User: The target is an archaeal DUF192 domain-containing protein. What is its site like?

Target: MKITKNNKLIADKVCDCKSWKSFFGLRFRAGFKPFNAFLIHMLPDSVLDSFFVHFNFTAVWLTAQGKVLKVEKCTPNHFYAQVKSQNLVLELPANNKAGIKIGDTLFFQTAK

Starting 90-residue minibinder: SKAQRRAILDVFIALNRAKKKAAKLLKKLADAKNSEDKDEDEIRRIKKQIRKTADVVMDLQLAFAFLMFLFGGFGDPELTELIEEAMRQQ

Predicted complex (target, then binder):
Amino acid sequence: MKITKNNKLIADKVCDCKSWKSFFGLRFRAGFKPFNAFLIHMLPDSVLDSFFVHFNFTAVWLTAQGKVLKVEKCTPNHFYAQVKSQNLVLELPANNKAGIKIGDTLFFQTAK
Amino acid sequence: SKAQRRAILDVFIALNRAKKKAAKLLKKLADAKNSEDKDEDEIRRIKKQIRKTADVVMDLQLAFAFLMFLFGGFGDPELTELIEEAMRQQ
């Protein structure tokens, strides 16, 4: 899977975390490799957490259509409050230079 | 087996319930902190409930991971679909 903003590549090795993969995400991992982003399918009235994640990351809350609702730098062992209309959370390396801001729209492309 | 899939699914459902409780508690904490007549005892009680809920979430996360490993859930397409369906029914 690839993710773009304004036709510019954000990530090209995205883990599309559906079903039980949405539970694991970054948990019990040493880092992002072989992926460079994780896309978490989130329940609307649930919370993001970083339990069993051992490194910092950037979280981007999205609508189902890919509109950016919130951007936050996350550290291990926390809850992060839900956002109205949340559907997806994009997890990026803490040192990403994507420049994603509230109100941006991200586009998702299935990689073959 | 069917019973093994049920066990994994039950833990997943319990985990989702615990995370929904955490979401409500985080909202309750934010409201209490933004109140004009802050009650520090109430804020402290809510923080304690959040910590207890975090412990429950972590226990369920470990239980889910353990059952997935023990019962071979990672390679089970029927379990994959059951969890997807449970997420849709939320």

Expert: The target offers an aromatic surface (Trp20, Phe23, Phe24, Phe28, Phe51, Phe52, Phe79) alongside charged Arg27, Asp45 and Asp49. All structures and effects here are computed predictions, not measurements, and real binding may differ.

User: Each round mutates the parent, the best binder so far. What about p.Ala23Leu/p.Ala65Glu? Ala23 touches target Ser46; Ala65 touches Phe24 and Phe28.

Expert: Computed binding goes down. Leu23 adds target Asp45, while Glu65 sits against both phenylalanines, probably a poor setting for a carboxylate.

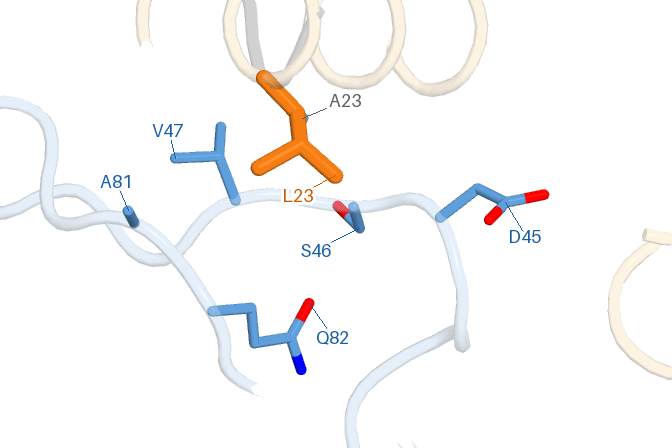
Binder p.Ala23Leu near target Asp45 and Ser46, with the old side chain gray, the new orange and target residues blue. Here and below, any dashes link polar atoms that lie close in one sampled model; the text follows the consensus of the predictions, so the two can differ.

User: And p.Ile83Trp/p.Glu84Gln in helix 3? Both original residues touch target Ser19, and Ile83 also meets Trp20.

Expert: The pair is predicted to diminish binding. Trp83 keeps its partners, but Gln84 disengages and binder Thr80 loses its backbone hydrogen bond to target Ser19. The larger ring may displace the helix.

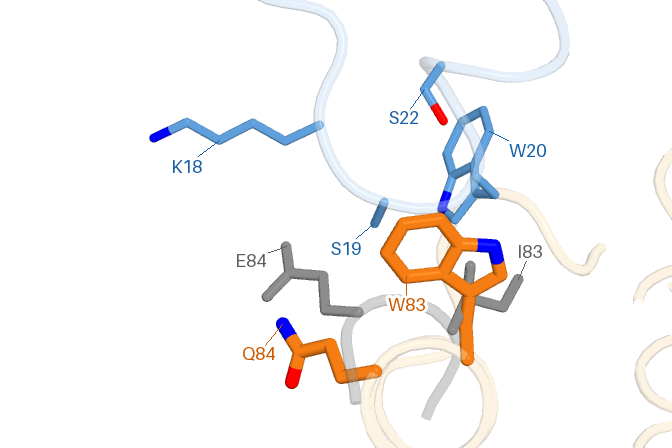
Binder p.Ile83Trp/p.Glu84Gln near target Ser19 and Trp20.

User: What of p.Lys20His/p.Val57Lys? Lys20 forms a salt bridge with target Asp45, and Val57 rests on Phe51 and Phe79.

Expert: This is predicted to bind worse. His20 loses the bridge. Lys57 leaves the rings to pair with target Asp49, close to positive Arg27. Either loss could matter.

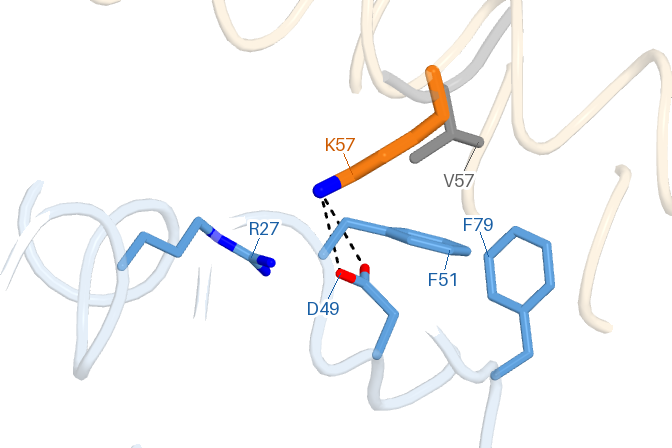
Binder p.Val57Lys near target Arg27, Asp49, Phe51 and Phe79.

User: How about p.Leu26Glu/p.Ile83Tyr? Leu26 contacts target Phe79 and Ala81; Ile83 contacts Ser19 and Trp20.

Expert: Computed binding falls sharply. No reliable placement emerges, so contacts cannot explain it, though charging a hydrophobic contact is plausibly costly.

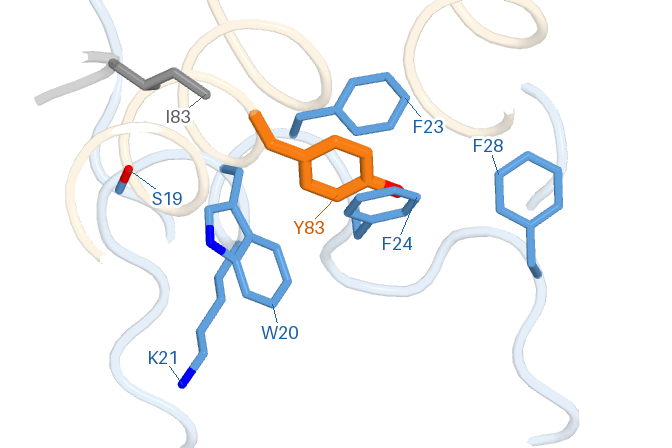
Binder p.Ile83Tyr, overlaid on the parent's pose, near target Ser19 and Trp20.

User: And p.Lys20Arg/p.Phe74Ala? Lys20 pairs with target Asp45, while loop residue Phe74 lies against Trp20 and Phe24.

Expert: Predicted binding is about level, so the parent stays. Arg20 touches target Asp45 without a salt bridge, and Ala74 retains only Trp20. Neither lost interaction seems essential.

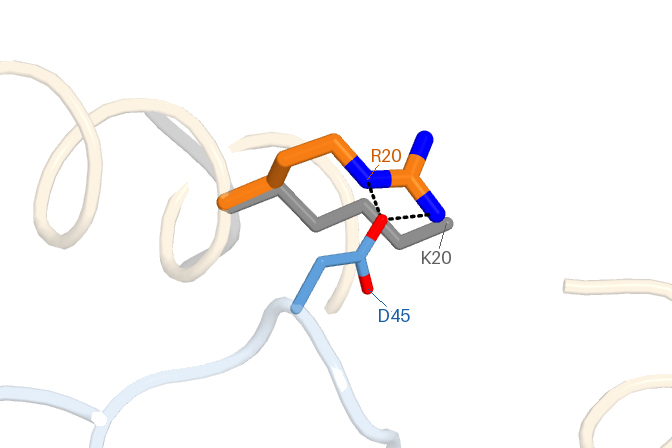
Binder p.Lys20Arg beside target Asp45.

User: What about p.Lys20Arg/p.Lys33Glu? Lys20 bridges to target Asp45; Lys33 has no stable target partner.

Expert: Computed binding hardly moves. Arg20 again keeps contact without the bridge, and Glu33 stays off the interface, which probably makes its charge reversal harmless.

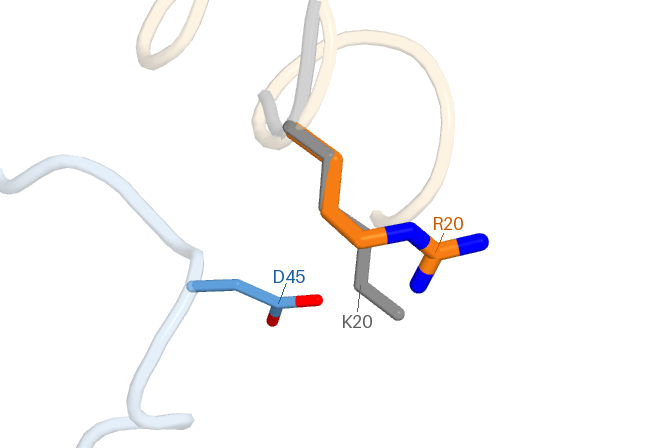
Target Asp45 with binder p.Lys20Arg.

User: In helix 1, Asn16 touches target Leu43 and Ala22 touches Phe79. What does p.Asn16Ala/p.Ala22Pro do?

Expert: It is predicted to bind similarly. Ala16 only grazes target Leu43, while Pro22 adds Val47, perhaps offsetting proline's usual cost in a helix.

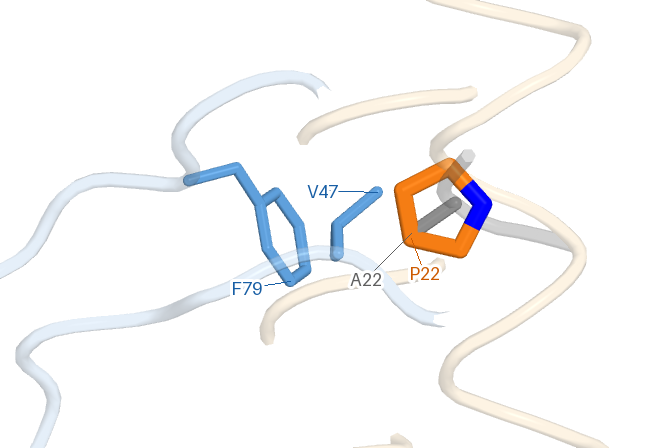
Binder p.Ala22Pro near target Val47 and Phe79.

User: And p.Ala23Val/p.Leu62Glu? Ala23 meets target Ser46; Leu62 meets Phe28 and Phe52.

Expert: Computed binding holds steady, leaving the starting design as parent. Val23 adds target Val47 and Gln82, while Glu62 loses Phe28. Gains and losses may cancel.

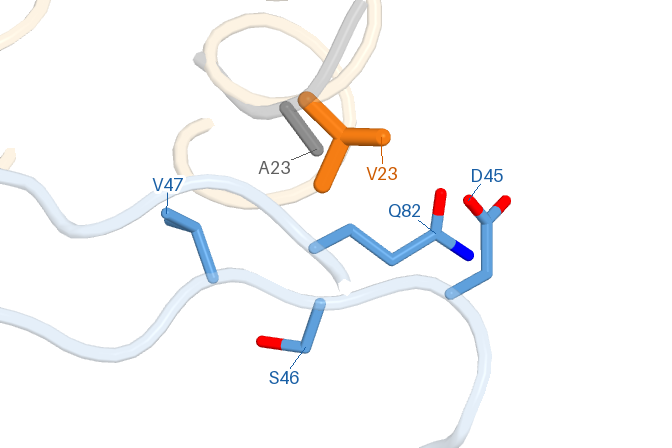
Binder p.Ala23Val near target Ser46, Val47 and Gln82.

User: What about p.Met58Lys/p.Gln61Tyr in helix 2? Both original residues contact target Phe51 and Phe52; Gln61 also touches Phe23 and hydrogen-bonds to Asp49.

Expert: This is predicted to boost binding and becomes the parent. Those contacts persist, Lys58 adds a hydrogen bond to target Asn77, and Tyr61 adds one to Arg27. Each combines a nonpolar body with a polar tip, which probably suits this mixed surface, though neither earns credit alone.

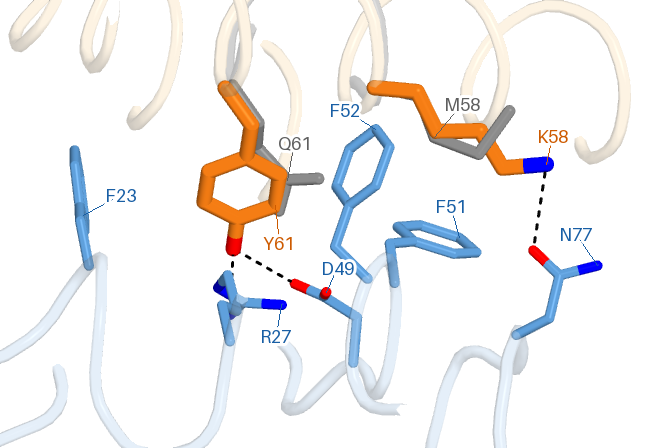
Binder p.Met58Lys/p.Gln61Tyr near target Arg27, Asp49, Phe51, Phe52 and Asn77.

User: Consider p.Val57Ile/p.Tyr61Glu/p.Phe74Glu/p.Met87Glu. On the target, Val57 touches Phe51 and Phe79, Tyr61 bonds to Arg27 and Asp49, Phe74 meets Trp20 and Phe24, and Met87 meets Ser19.

Expert: Little change in binding is predicted, and the parent stays. Glu61 forms a salt bridge with target Arg27 but sits near negative Asp49, possibly an even trade. Ile57 keeps its partners, Glu74 loses target Phe24, and Glu87 makes only faint contact.

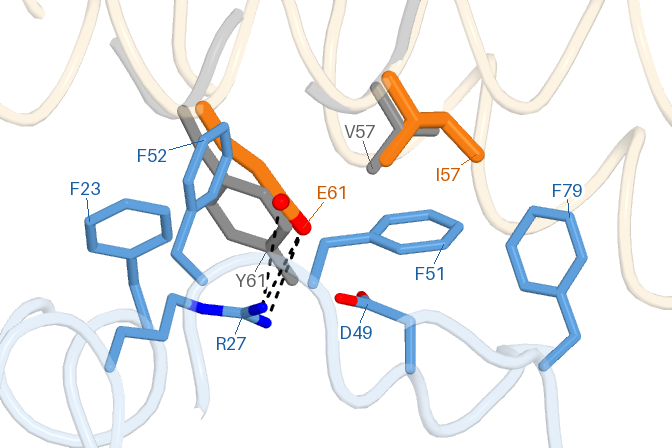
Binder p.Val57Ile/p.Tyr61Glu near target Arg27, Asp49, Phe51 and Phe79.

User: And p.Asn16Phe/p.Ala54Phe/p.Phe64Trp/p.Met68Gln? Asn16 now touches target Phe23; Ala54 touches Phe51 and Phe79; Phe64 spans Trp20, Phe23 and Phe24; Met68 meets Trp20.

Expert: Computed binding drops steeply. Phe54 keeps its partners, but Phe16 shifts to target Leu43, Gln68 shifts to Phe24, and Trp64 loses Phe23. Binder Lys58 also loses its hydrogen bond. The added bulk may disturb the overall fit.

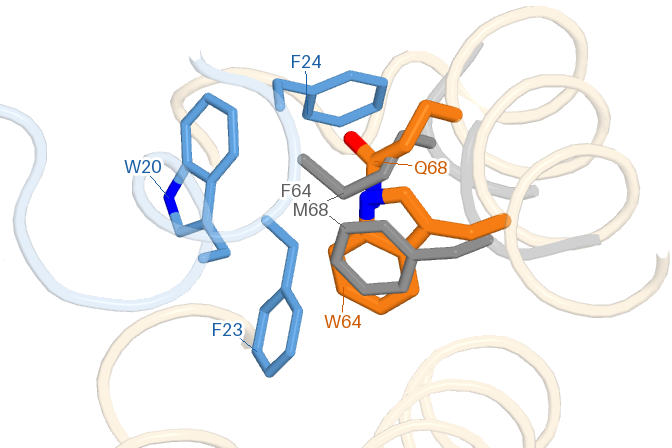
Binder p.Phe64Trp/p.Met68Gln near target Trp20, Phe23 and Phe24.

User: What of p.Leu15Tyr/p.Ala23Trp? Leu15 rests on target Phe23, and Ala23 on Ser46.

Expert: It is predicted to bind far worse. Tyr15 keeps its partner and Trp23 adds target Asp45, Val47 and Gln82, but binder Leu26 loses target Phe79 and Ala81. The larger residues may lever helix 1 out of place.

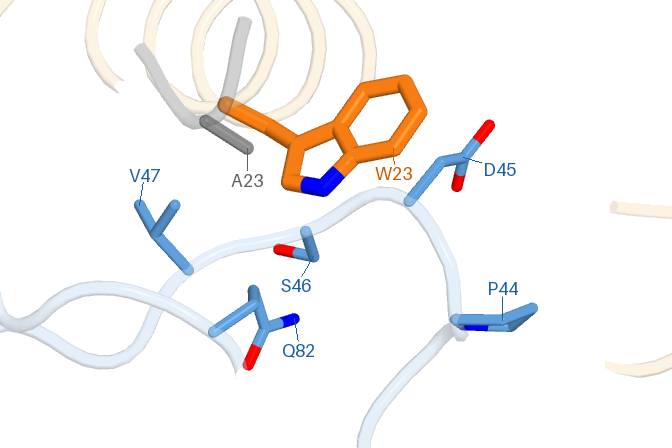
Binder p.Ala23Trp near target Asp45, Ser46, Val47 and Gln82.

User: How about p.Phe74Val/p.Met87Ser? Phe74 contacts target Trp20 and Phe24; Met87 contacts Ser19.

Expert: Predicted binding is essentially unchanged. Val74 keeps target Trp20, and Ser87 just brushes Leu43. Neither position seems to need a large side chain.

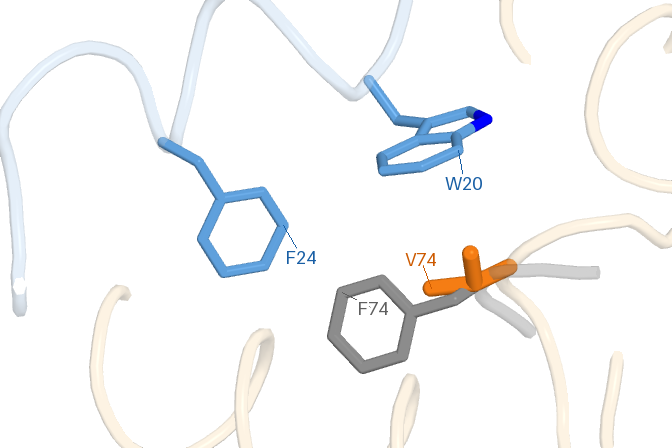
Binder p.Phe74Val near target Trp20 and Phe24.

User: And p.Ile50Leu/p.Glu84Arg? Ile50 touches target Phe79; Glu84 touches Ser19.

Expert: Computed binding stays level, so the parent remains. Leu50 preserves the hydrophobic contact, as expected of a similar side chain, while Arg84 only skims target Lys18 and Ser19.

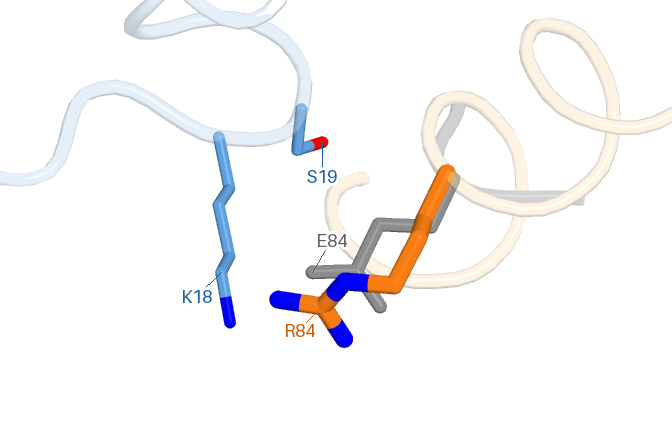
Binder p.Glu84Arg near target Lys18 and Ser19.

User: What about p.Ala22Asp/p.Leu26Tyr/p.Tyr61Trp/p.Gln90Phe? Ala22 and Leu26 share target Phe79, Tyr61 bonds to Arg27 and Asp49, and Gln90 touches Leu43.

Expert: Together they are predicted to diminish binding. Tyr26 and Phe90 keep their partners, but Trp61 loses target Phe51 and the hydrogen bond to Arg27. Asp22 puts a charge against target Val47 and Phe79. Either change could be costly.

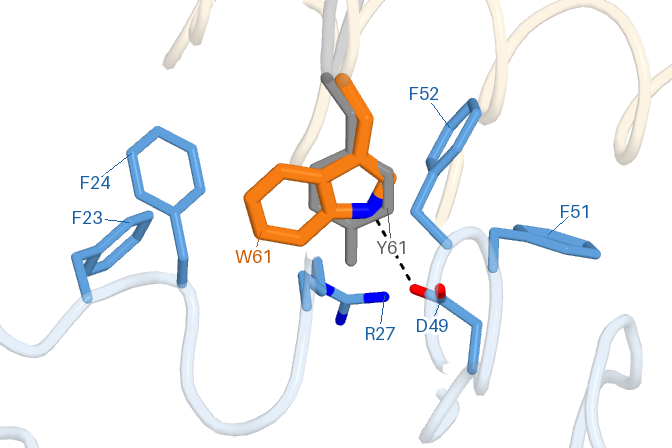
Binder p.Tyr61Trp near target Arg27, Asp49 and Phe51.

User: And p.Phe64Met/p.Ala65Lys? Phe64 lies against target Trp20, Phe23 and Phe24; Ala65 against Phe24 and Phe28.

Expert: Computed binding goes up, making this the parent. Met64 keeps target Phe23 and Phe24, Lys65 rests on Phe28, and binder Phe12 now reaches target Trp20. Flexible chains may fit these rings better, and lysine generally suits aromatic faces better than the glutamate tried at 65.

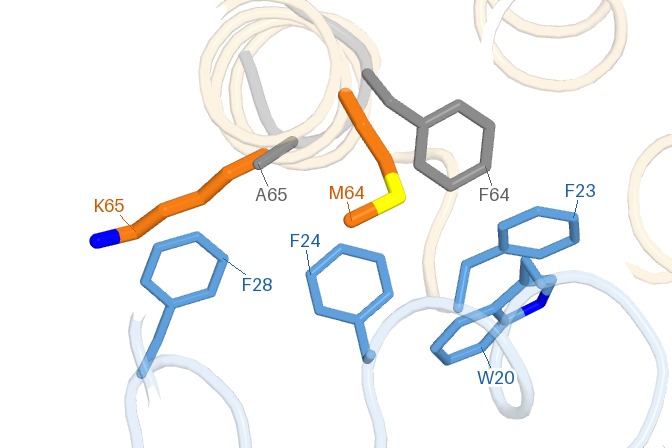
Binder p.Phe64Met/p.Ala65Lys near target Trp20, Phe23, Phe24 and Phe28.

User: What does p.Lys65Ala/p.Thr80Asp do? Lys65 touches target Phe28; Thr80 hydrogen-bonds to Trp20 and, through the backbone, Ser19.

Expert: This is predicted to bind worse. Ala65 contacts target Phe24 instead of Phe28, while Asp80 hydrogen-bonds to Ser19 and Trp20. Losing lysine's reach may be the cost, though the round does not isolate it.

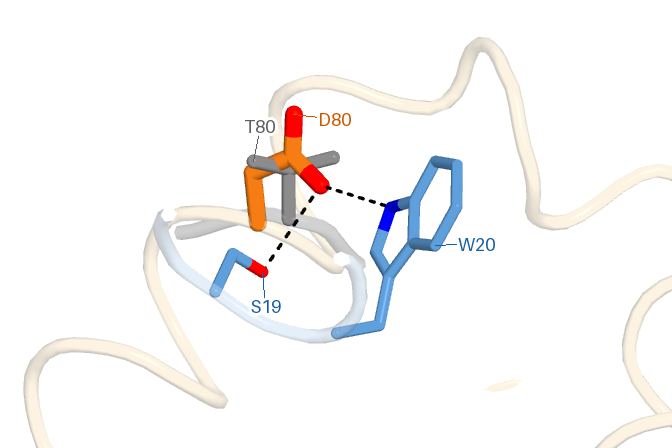
Binder p.Thr80Asp near target Ser19 and Trp20.

User: And p.Ser1Gly/p.Phe12Val/p.Thr80Asp/p.Met87Gln? Ser1 has no lasting contact, Phe12 touches target Trp20 and Phe23, Thr80 bonds to Ser19 and Trp20, and Met87 now meets Phe23.

Expert: The set is predicted to boost binding and becomes the parent. Gly1 stays free, Val12 and Gln87 contact target Phe23, and Asp80 bonds as before. Binder Asn16 and Tyr61 regain target Phe23, perhaps given room by the smaller valine. Asp80 appears in both a loss and a gain, so its own effect is uncertain.

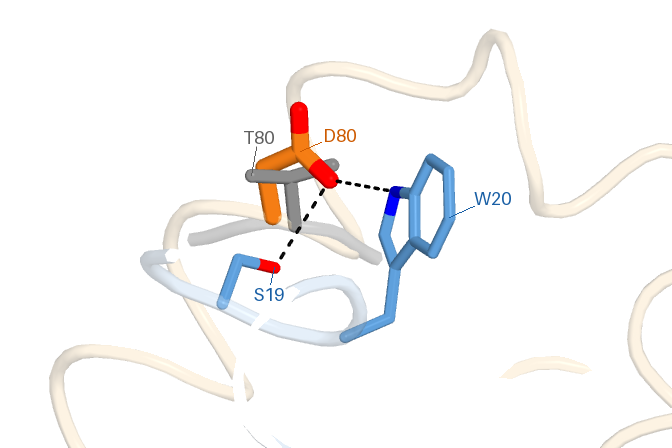
Target Ser19 and Trp20 with binder p.Thr80Asp.

User: What about p.Lys19Pro/p.Tyr61Phe? Lys19 hydrogen-bonds to the backbone of target Val47 and forms a salt bridge with Asp49; Tyr61 bonds to Arg27 and Asp49.

Expert: Computed binding plunges. All those polar interactions vanish: Pro19 scarcely reaches the target, and Phe61, though still against target Phe23, Arg27 and Phe52, lacks the hydroxyl. Their loss probably matters, and proline may also distort helix 1.

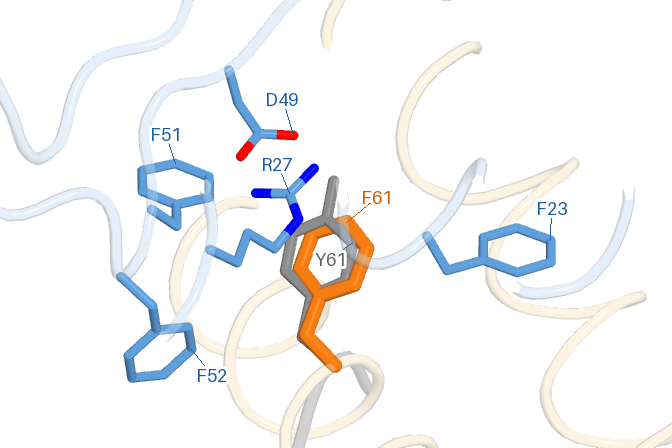
Binder p.Tyr61Phe near target Phe23, Arg27, Asp49 and Phe52.

User: Which design comes out best, and what does this target want?

Expert: The best carries p.Ser1Gly/p.Phe12Val/p.Met58Lys/p.Gln61Tyr/p.Phe64Met/p.Ala65Lys/p.Thr80Asp/p.Met87Gln. It is predicted to bind far better than the start, with a confidently modelled interface.

Final design: GKAQRRAILDVVIALNRAKKKAAKLLKKLADAKNSEDKDEDEIRRIKKQIRKTADVVKDLYLAMKFLMFLFGGFGDPELDELIEEAQRQQ

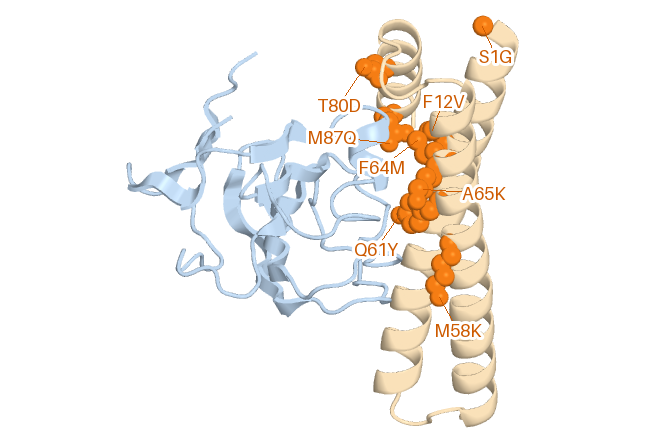
The final complex, with the target pale blue, the binder pale orange and side chains differing from the start as orange spheres.

The predictions favor a binder whose helix 2 covers the target's aromatic surface, with compact nonpolar residues at 54 and 57, flexible Lys58, Met64 and Lys65, and Tyr61 linking target Arg27 and Asp49. On the flanks, they favor binder Lys19 paired with target Asp49, Leu26 against target Phe79, and a hydrogen-bonding residue at 80 for target Ser19 and Trp20. Binder positions 74 and 87 tolerate variety.

Because the mutations come in groups, the warnings are inferences: avoid large rings at binder 23, 54 and 83, acids at 22, 26 and 65, and stripping the polar groups from 19 and 61.